Designing a minibinder against an LPS-assembly lipoprotein

An arginine stands out on this target's beta sheet, the only positive charge in a patch of strands rich in threonine and alanine. The target is the LPS-assembly lipoprotein of a Rhodospirillaceae bacterium, and the binder is a helical protein of 68 residues. Every structure and binding effect here is computed rather than measured, and could be mistaken.

Target sequence: MSSSRPAAPGRRAVLGQLGGLAAALALAACGYQPLYGTTSSDGGTGTGTDVVAEMASISVDVIAERRGQILRRLLTERLTPRGRPADPRWRLETQLAETTERIGITETDVATRANLALTATYRLIDLADGSIAFQATTATVTSFNILRDEYATEVSRQSARDAALEQVAEDISRRLAIHFRSQPSP

Starting binder: GDDDEDIEFLEELLEKILEDGDEDAFEAFNNFVFNIAAKGDPELQKLITKLIIIYDKKAEEKEEEDDQ

Modelled complex:
Amino acid sequence: MSSSRPAAPGRRAVLGQLGGLAAALALAACGYQPLYGTTSSDGGTGTGTDVVAEMASISVDVIAERRGQILRRLLTERLTPRGRPADPRWRLETQLAETTERIGITETDVATRANLALTATYRLIDLADGSIAFQATTATVTSFNILRDEYATEVSRQSARDAALEQVAEDISRRLAIHFRSQPSP
Amino acid sequence: GDDDEDIEFLEELLEKILEDGDEDAFEAFNNFVFNIAAKGDPELQKLITKLIIIYDKKAEEKEEEDDQ
Repeated sequence: MSSSRPAAPGRRAVLGQLGGLAAALALAACGYQPLYGTTSSDGGTGTGTDVVAEMASISVDVIAERRGQILRRLLTERLTPRGRPADPRWRLETQLAETTERIGITETDVATRANLALTATYRLIDLADGSIAFQATTATVTSFNILRDEYATEVSRQSARDAALEQVAEDISRRLAIHFRSQPSP
Repeated sequence: GDDDEDIEFLEELLEKILEDGDEDAFEAFNNFVFNIAAKGDPELQKLITKLIIIYDKKAEEKEEEDDQ
């Protein structure tokens, strides 16, 4: 019995609504899973929220640059596959940042690989009152080889970026679904 | 520099989030990162991204310890 920490360990109970770094891990690992295995609409009358309907009422805002356009398309495919809502209830604002860091440096200081990281910070805006209903940050890392041919390296980098964009879209979509599933019935 | 102070501030927020689930710290962290990403400061953004990855791993490790 090693729970002798003076601070209350793991305030994970609030993490599902915050959707932060620790929240995502807690939701995947804790007793939340029984509720995950059942939708909030599984015949229980305690929730009125239809997660699919809430996701479908999200307007995905423009995201800067070409990689942002790709991410916006990936998010739209996951959140609103039937098309943009005519009368959205939510607006999703996203800031996307990309960084590259060389790794696998040899004894002669020559890098042979690099990490490409995408960081997305996003906000779900309640259009009824303009408040931030949910916000979170996610970071995804992919790697690519640094090759002698610069063209081949650029192809490898773009492939890593595409994979990272897919993962970011999946992460955001999952956290939004969790957010809507964890809302108390109105 | 200013970047060093910003990183120390963010690190303090992440510690509060990790240890206590501090909602105010979580809000401050996300707002700060949102604004930095909008400004396009690539060196600061690189440091922030490393910090996020580190703290994601720490959160995963803490959950494993708590389960033991």

At the start, the binder's second helix lays Phe34 against that arginine, the target's Arg123, while binder Asn30 hydrogen bonds to target Thr137. The third helix runs past the target's Thr99, Thr119 and Val141. Each variant is built on the best design so far, and all swaps are in the binder.

1. Summary for Asp20 to His, Phe26 to Tyr and Phe29 to Leu: a predicted setback. Asp20 has no steady contact with the target, and both phenylalanines only graze it. The variant cannot be placed reliably, so contacts offer no explanation, and the starting design stays.

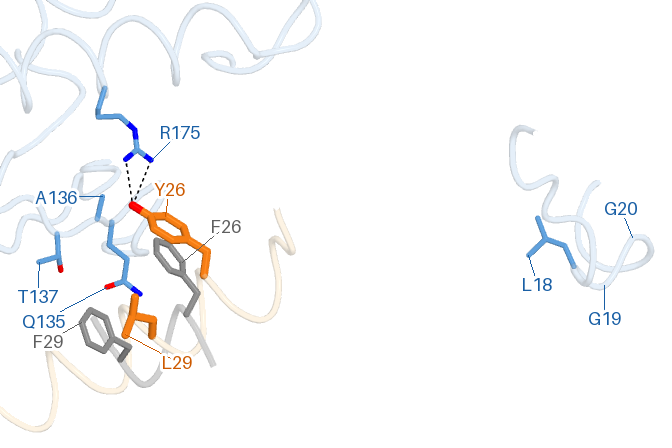
Phe26 to Tyr and Phe29 to Leu near target Leu18, Gln135 and Thr137, with old side chains in gray, new ones in orange and target residues in blue. Each close-up shows one of several predicted models, with close polar atoms joined by dashes; the text counts only contacts that most of the models share.

2. Two changes are made to the binder: Thr49 to Gln and Glu63 to Leu. The predicted outcome is a decline in binding. Thr49 hydrogen bonds to target Thr119, while Glu63 hardly reaches the target. The longer glutamine may fit poorly against the sheet, but with no dependable pose that is a guess. Both swaps are dropped.

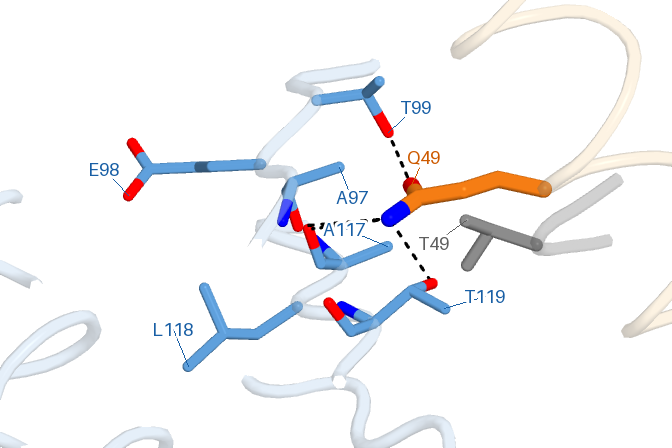
Thr49 to Gln beside target Ala97, Thr99, Ala117 and Thr119.

3. Carrying Ala37 to Ile and Ala38 to Lys, the binder is predicted to bind better than the best design so far. Isoleucine keeps alanine's contact with target Gln95 and also reaches Ala97. Lysine rests against Gln95, which Ala38 only brushes. The binder shifts a little or a lot as a whole, and the larger side chains plausibly fill space the alanines leave empty. Both carry forward.

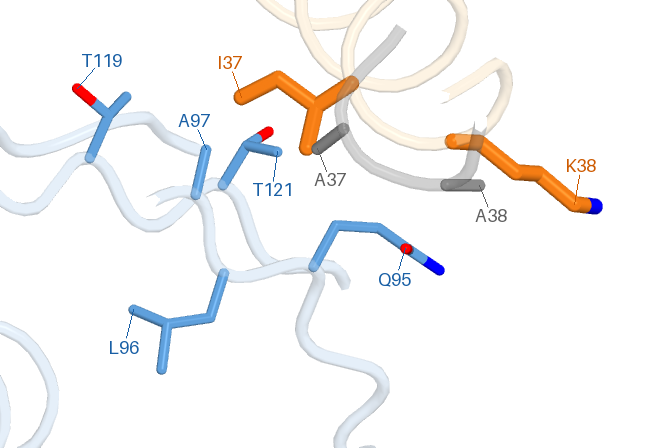
Ala37 to Ile and Ala38 to Lys over target Gln95 and Ala97.

4. With Leu47 to Ala, Thr49 to Val and Ile52 to Thr, this binder is expected to grip the target better. Valine gives up the hydrogen bond to target Thr119 and nestles against Ala97, Glu98, Thr99 and Ala117. Binder Thr52 takes over that bond, where isoleucine had leaned on target Ala139. Position 47 makes no steady contact either way. Moving the hydroxyl a helical turn along may suit the sheet, though the pose also moves and no swap is tested alone. All three stay.

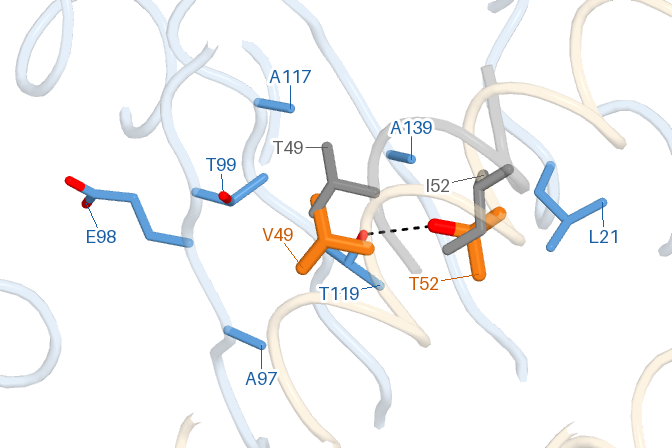
Thr49 to Val and Ile52 to Thr among target Ala97, Thr99, Ala117 and Thr119.

5. Summary for Phe29 to Ile and Asn30 to Arg: a large predicted setback. Phe29 sits against target Leu21, and Asn30 hydrogen bonds to target Thr137, including its backbone. Arginine is probably too long for that close approach, but the variant has no trustworthy pose to confirm it. Neither swap is kept.

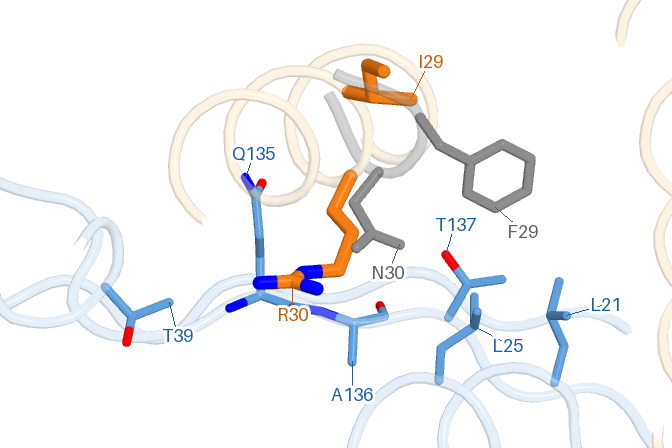
Asn30 to Arg and Phe29 to Ile, laid onto the earlier pose, near target Leu21, Gln135 and Thr137.

6. The binder receives Phe34 to Val and Asp56 to Glu, and the computed outcome is a steep decline in binding. Phe34 spreads across the target's Glu93, Gln95, Thr121, Tyr122 and Arg123, while Asp56 touches Leu21. No reliable pose emerges. Valine cannot cover as much surface as a ring, which makes it the likelier culprit. The pair is discarded.

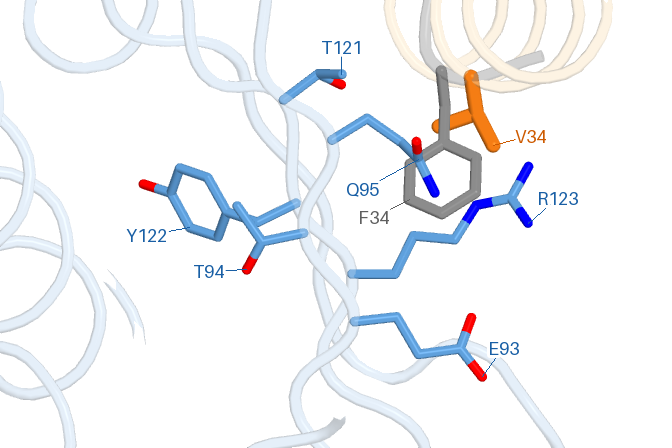
Phe34 to Val, laid onto the earlier pose, over target Glu93, Gln95, Thr121 and Arg123.

7. Carrying Phe34 to His and Asp56 to Arg, the binder is impaired in predicted binding. Histidine holds on to target Gln95, Thr121 and Arg123 but loses Glu93 and Tyr122. Arg56 trades target Leu21 for a hydrogen bond to the backbone of Ala139 as the pose shifts. The smaller, more polar ring may cost more than the new bond repays, and the variant is set aside.

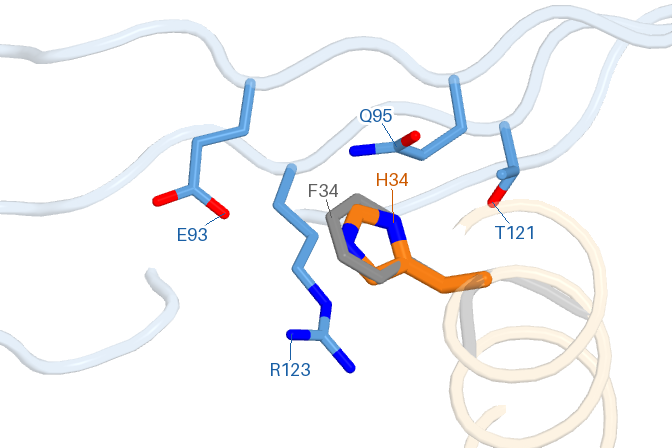
Phe34 to His, with the old binder laid onto the new pose, over target Glu93, Gln95, Thr121 and Arg123.

8. With Gln45 to Asn and Ile53 to Val, this binder grips the target better in the prediction. Asparagine touches target Ala97 just as glutamine does. Valine keeps target Val141 but gives up isoleucine's contacts with Ala117, Ala139 and Thr140. Shorter side chains might let the helix settle more comfortably, though the contacts do not explain the gain. Both swaps carry forward.

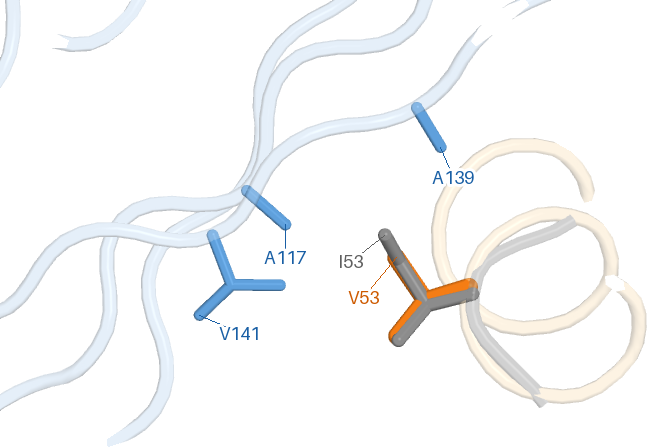
Ile53 to Val, with the old binder laid onto the new pose, beside target Ala117, Ala139 and Val141.

9. Summary for Leu18 to Arg, Gly21 to Ile and Phe29 to Lys: a setback in modelled binding. Neither Arg18 nor Ile21 engages the target, and Lys29 skims target Thr137 as phenylalanine does. In the shifted pose, binder Asn30 and Asn31 gain hydrogen bonds to target Gln135, but Phe34 and Val49 lose some packing. Replacing two greasy residues and a loop glycine may disturb the binder's own shape. None is kept.

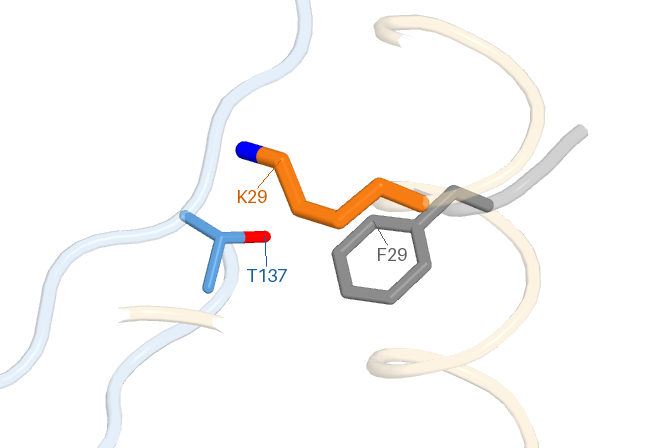
Phe29 to Lys next to target Thr137.

10. Three changes are made: Asp20 to Arg, Asn31 to Gly and Val53 to Ala. The predicted outcome is a sharp decline. Position 20 stays clear of the target, but glycine forfeits the hydrogen bond to target Arg123, and alanine no longer reaches Val141. Both interface helices lose a hold, and glycine tends to loosen a helix besides. The best design so far stands.

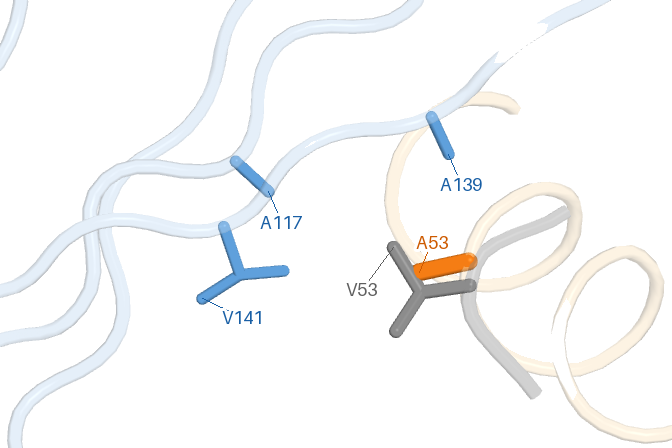
Val53 to Ala beside target Ala117, Ala139 and Val141.

11. Carrying Asp2 to Ser, Asn30 to Asp and Glu60 to Arg, the binder is improved in predicted binding. Position 2 makes no contact, and Asp30 preserves asparagine's hydrogen bonds to target Thr137. Where Glu60 has no steady partner, arginine hydrogen bonds to target Thr138 and forms a salt bridge with Asp171, despite the like charge of target Arg174 nearby. That bridge is an appealing explanation, but the pose also shifts and adds packing elsewhere. All three carry forward.

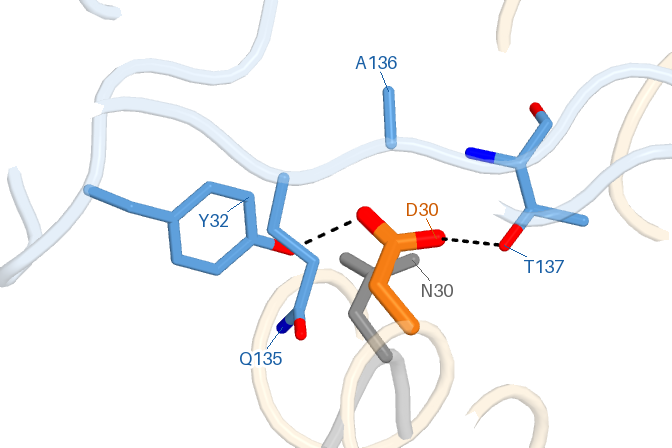
Asn30 to Asp, with the old binder laid onto the new pose, against target Gln135, Ala136 and Thr137.

12. With Lys16 to Met and Asp56 to Leu, this binder is predicted to grip the target far worse. Position 16 stays out of contact, and leucine meets target Thr138 and Ala139 just as aspartate does. The losses come elsewhere as the binder moves: Asp30 loses its bond to the backbone of target Thr137, and binder Asn35 its bond to target Arg123. Both swaps are dropped.

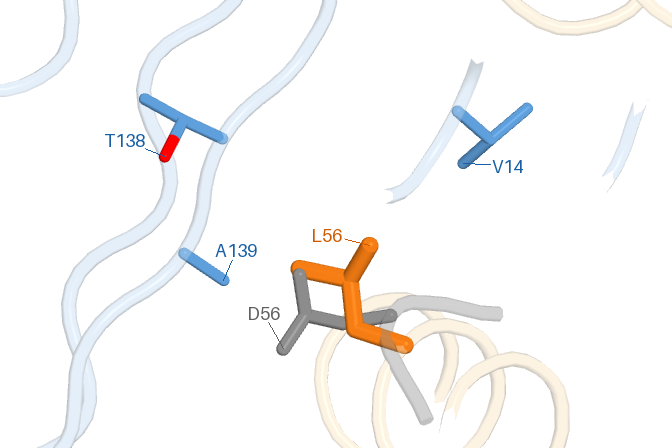
Asp56 to Leu, with the old binder laid onto the new pose, beside target Thr138 and Ala139.

13. Summary for Glu19 to Trp, Asp20 to Met and Phe34 to Tyr: a major predicted setback. Positions 19 and 20 remain off the interface. Tyrosine adds hydrogen bonds to target Glu93 and Gln95, but in the altered pose binder Asn35 lets go of target Arg123, and binder Arg60 loses its bond to target Thr138. New hydrogen bonds may not pay if they unseat others, though the two greasy swaps could also be responsible. The variant is discarded.

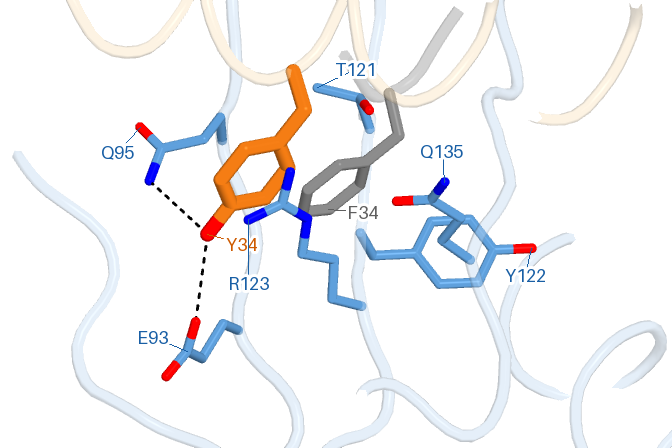
Phe34 to Tyr among target Glu93, Gln95, Thr121 and Arg123.

14. The binder takes on Asp22 to Trp, Asp30 to His and Val49 to Ile, and the expected outcome is a large decline in binding. Trp22 finds no partner, and Ile49 touches the same target residues as valine. Histidine still hydrogen bonds to target Thr137, but no longer to its backbone. Binder Asn35, Lys46 and Arg60 also lose contacts, perhaps because the extra bulk displaces the helices. Nothing is kept.

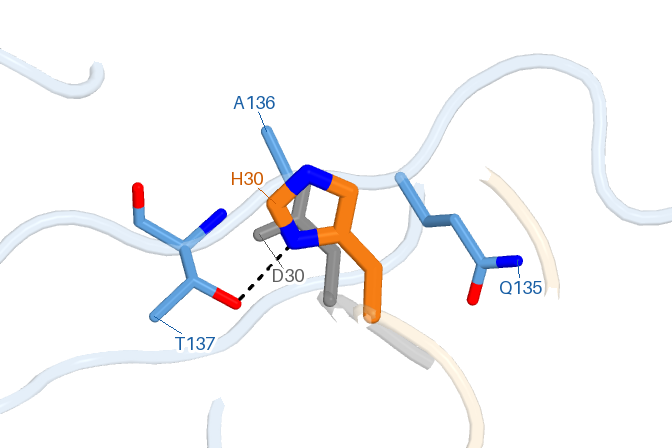
Asp30 to His, with the old binder laid onto the new pose, against target Gln135, Ala136 and Thr137.

15. Carrying Gly21 to Asp, Glu23 to Lys and Glu27 to Lys, the binder is about unchanged in predicted binding. Positions 21 and 23 have no steady contacts, and position 27 only grazes target Gln135 before and after. Binder Arg60 switches its hydrogen bond from target Thr138 to the backbone of Ala139. These charges seem to matter little, and the best design so far remains.

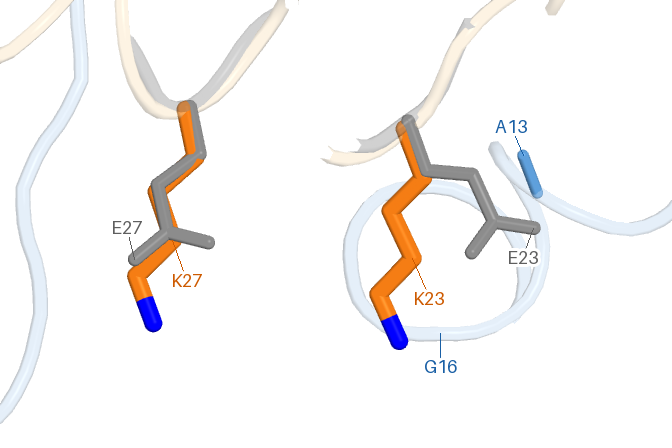
Glu23 to Lys and Glu27 to Lys, with the old binder laid onto the new pose, shown with target Ala13 and Gly16.

16. With Lys16 to His and Asp22 to Phe, this binder grips the target much worse in the model. His16 touches nothing on the target, while Phe22 gives the binder's loop a new contact with target Ala29. The pose moves, and binder Asn35, Ile37 and Lys46 lose their holds on target Arg123, Thr121 and Thr99. The outlying contact may draw the binder out of position. Both swaps are dropped.

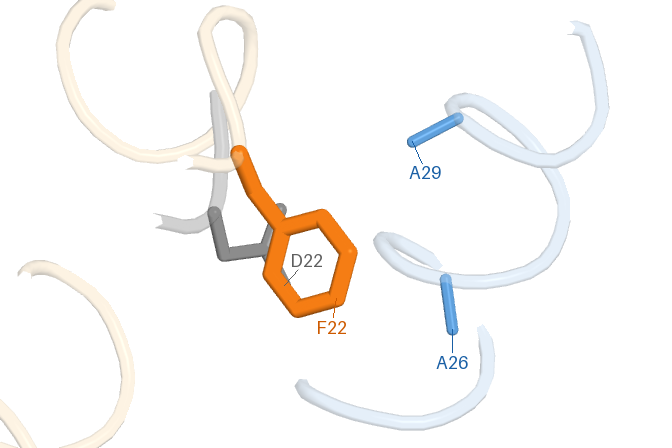
Asp22 to Phe, with the old binder laid onto the new pose, near target Ala26 and Ala29.

The best design overall is variant 11, which also holds the swaps from variants 3, 4 and 8. It is predicted to bind far better than the start, with a confidently modelled interface.

Final binder: GSDDEDIEFLEELLEKILEDGDEDAFEAFDNFVFNIIKKGDPELNKAIVKLTVIYDKKAREKEEEDDQ

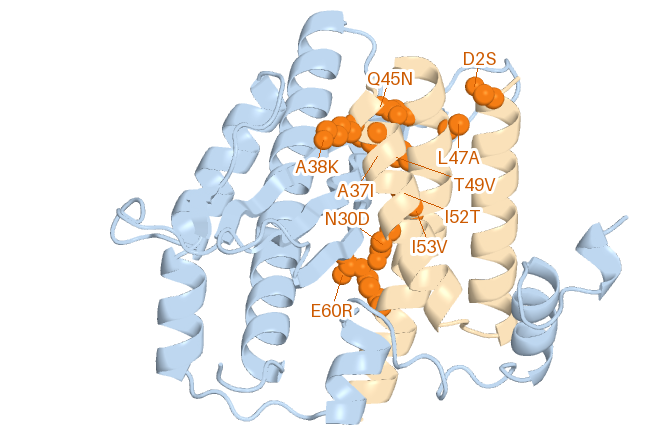
The whole final complex, with the target in pale blue, the binder in pale orange and side chains that differ from the start as orange spheres.

So what does this target want? Swaps always come in groups here, so each preference is an inference. On the binder's second helix, the predictions favor phenylalanine at 34 to cover the sheet around target Arg123, with asparagines at 31 and 35 bonding to that arginine. They favor a short Asp or Asn at 30 to reach the backbone of target Thr137, and Ile37 and Lys38 to fill the space by target Gln95.

On the third helix, they favor compact valines at 49 and 53, a threonine at 52 to bond with target Thr119, and aspartate at 56. Opposite charges pair up at the far end, binder Arg60 with target Asp171 and binder Glu63 with target Arg174.

The predictions argue against replacing Phe29 or Phe34, putting bulk at 30, going longer than valine at 49, or cutting 31 and 53 down to Gly and Ala. They also discourage large greasy residues in place of the binder's charged ones at 16, 19, 20 and 22, away from the main interface.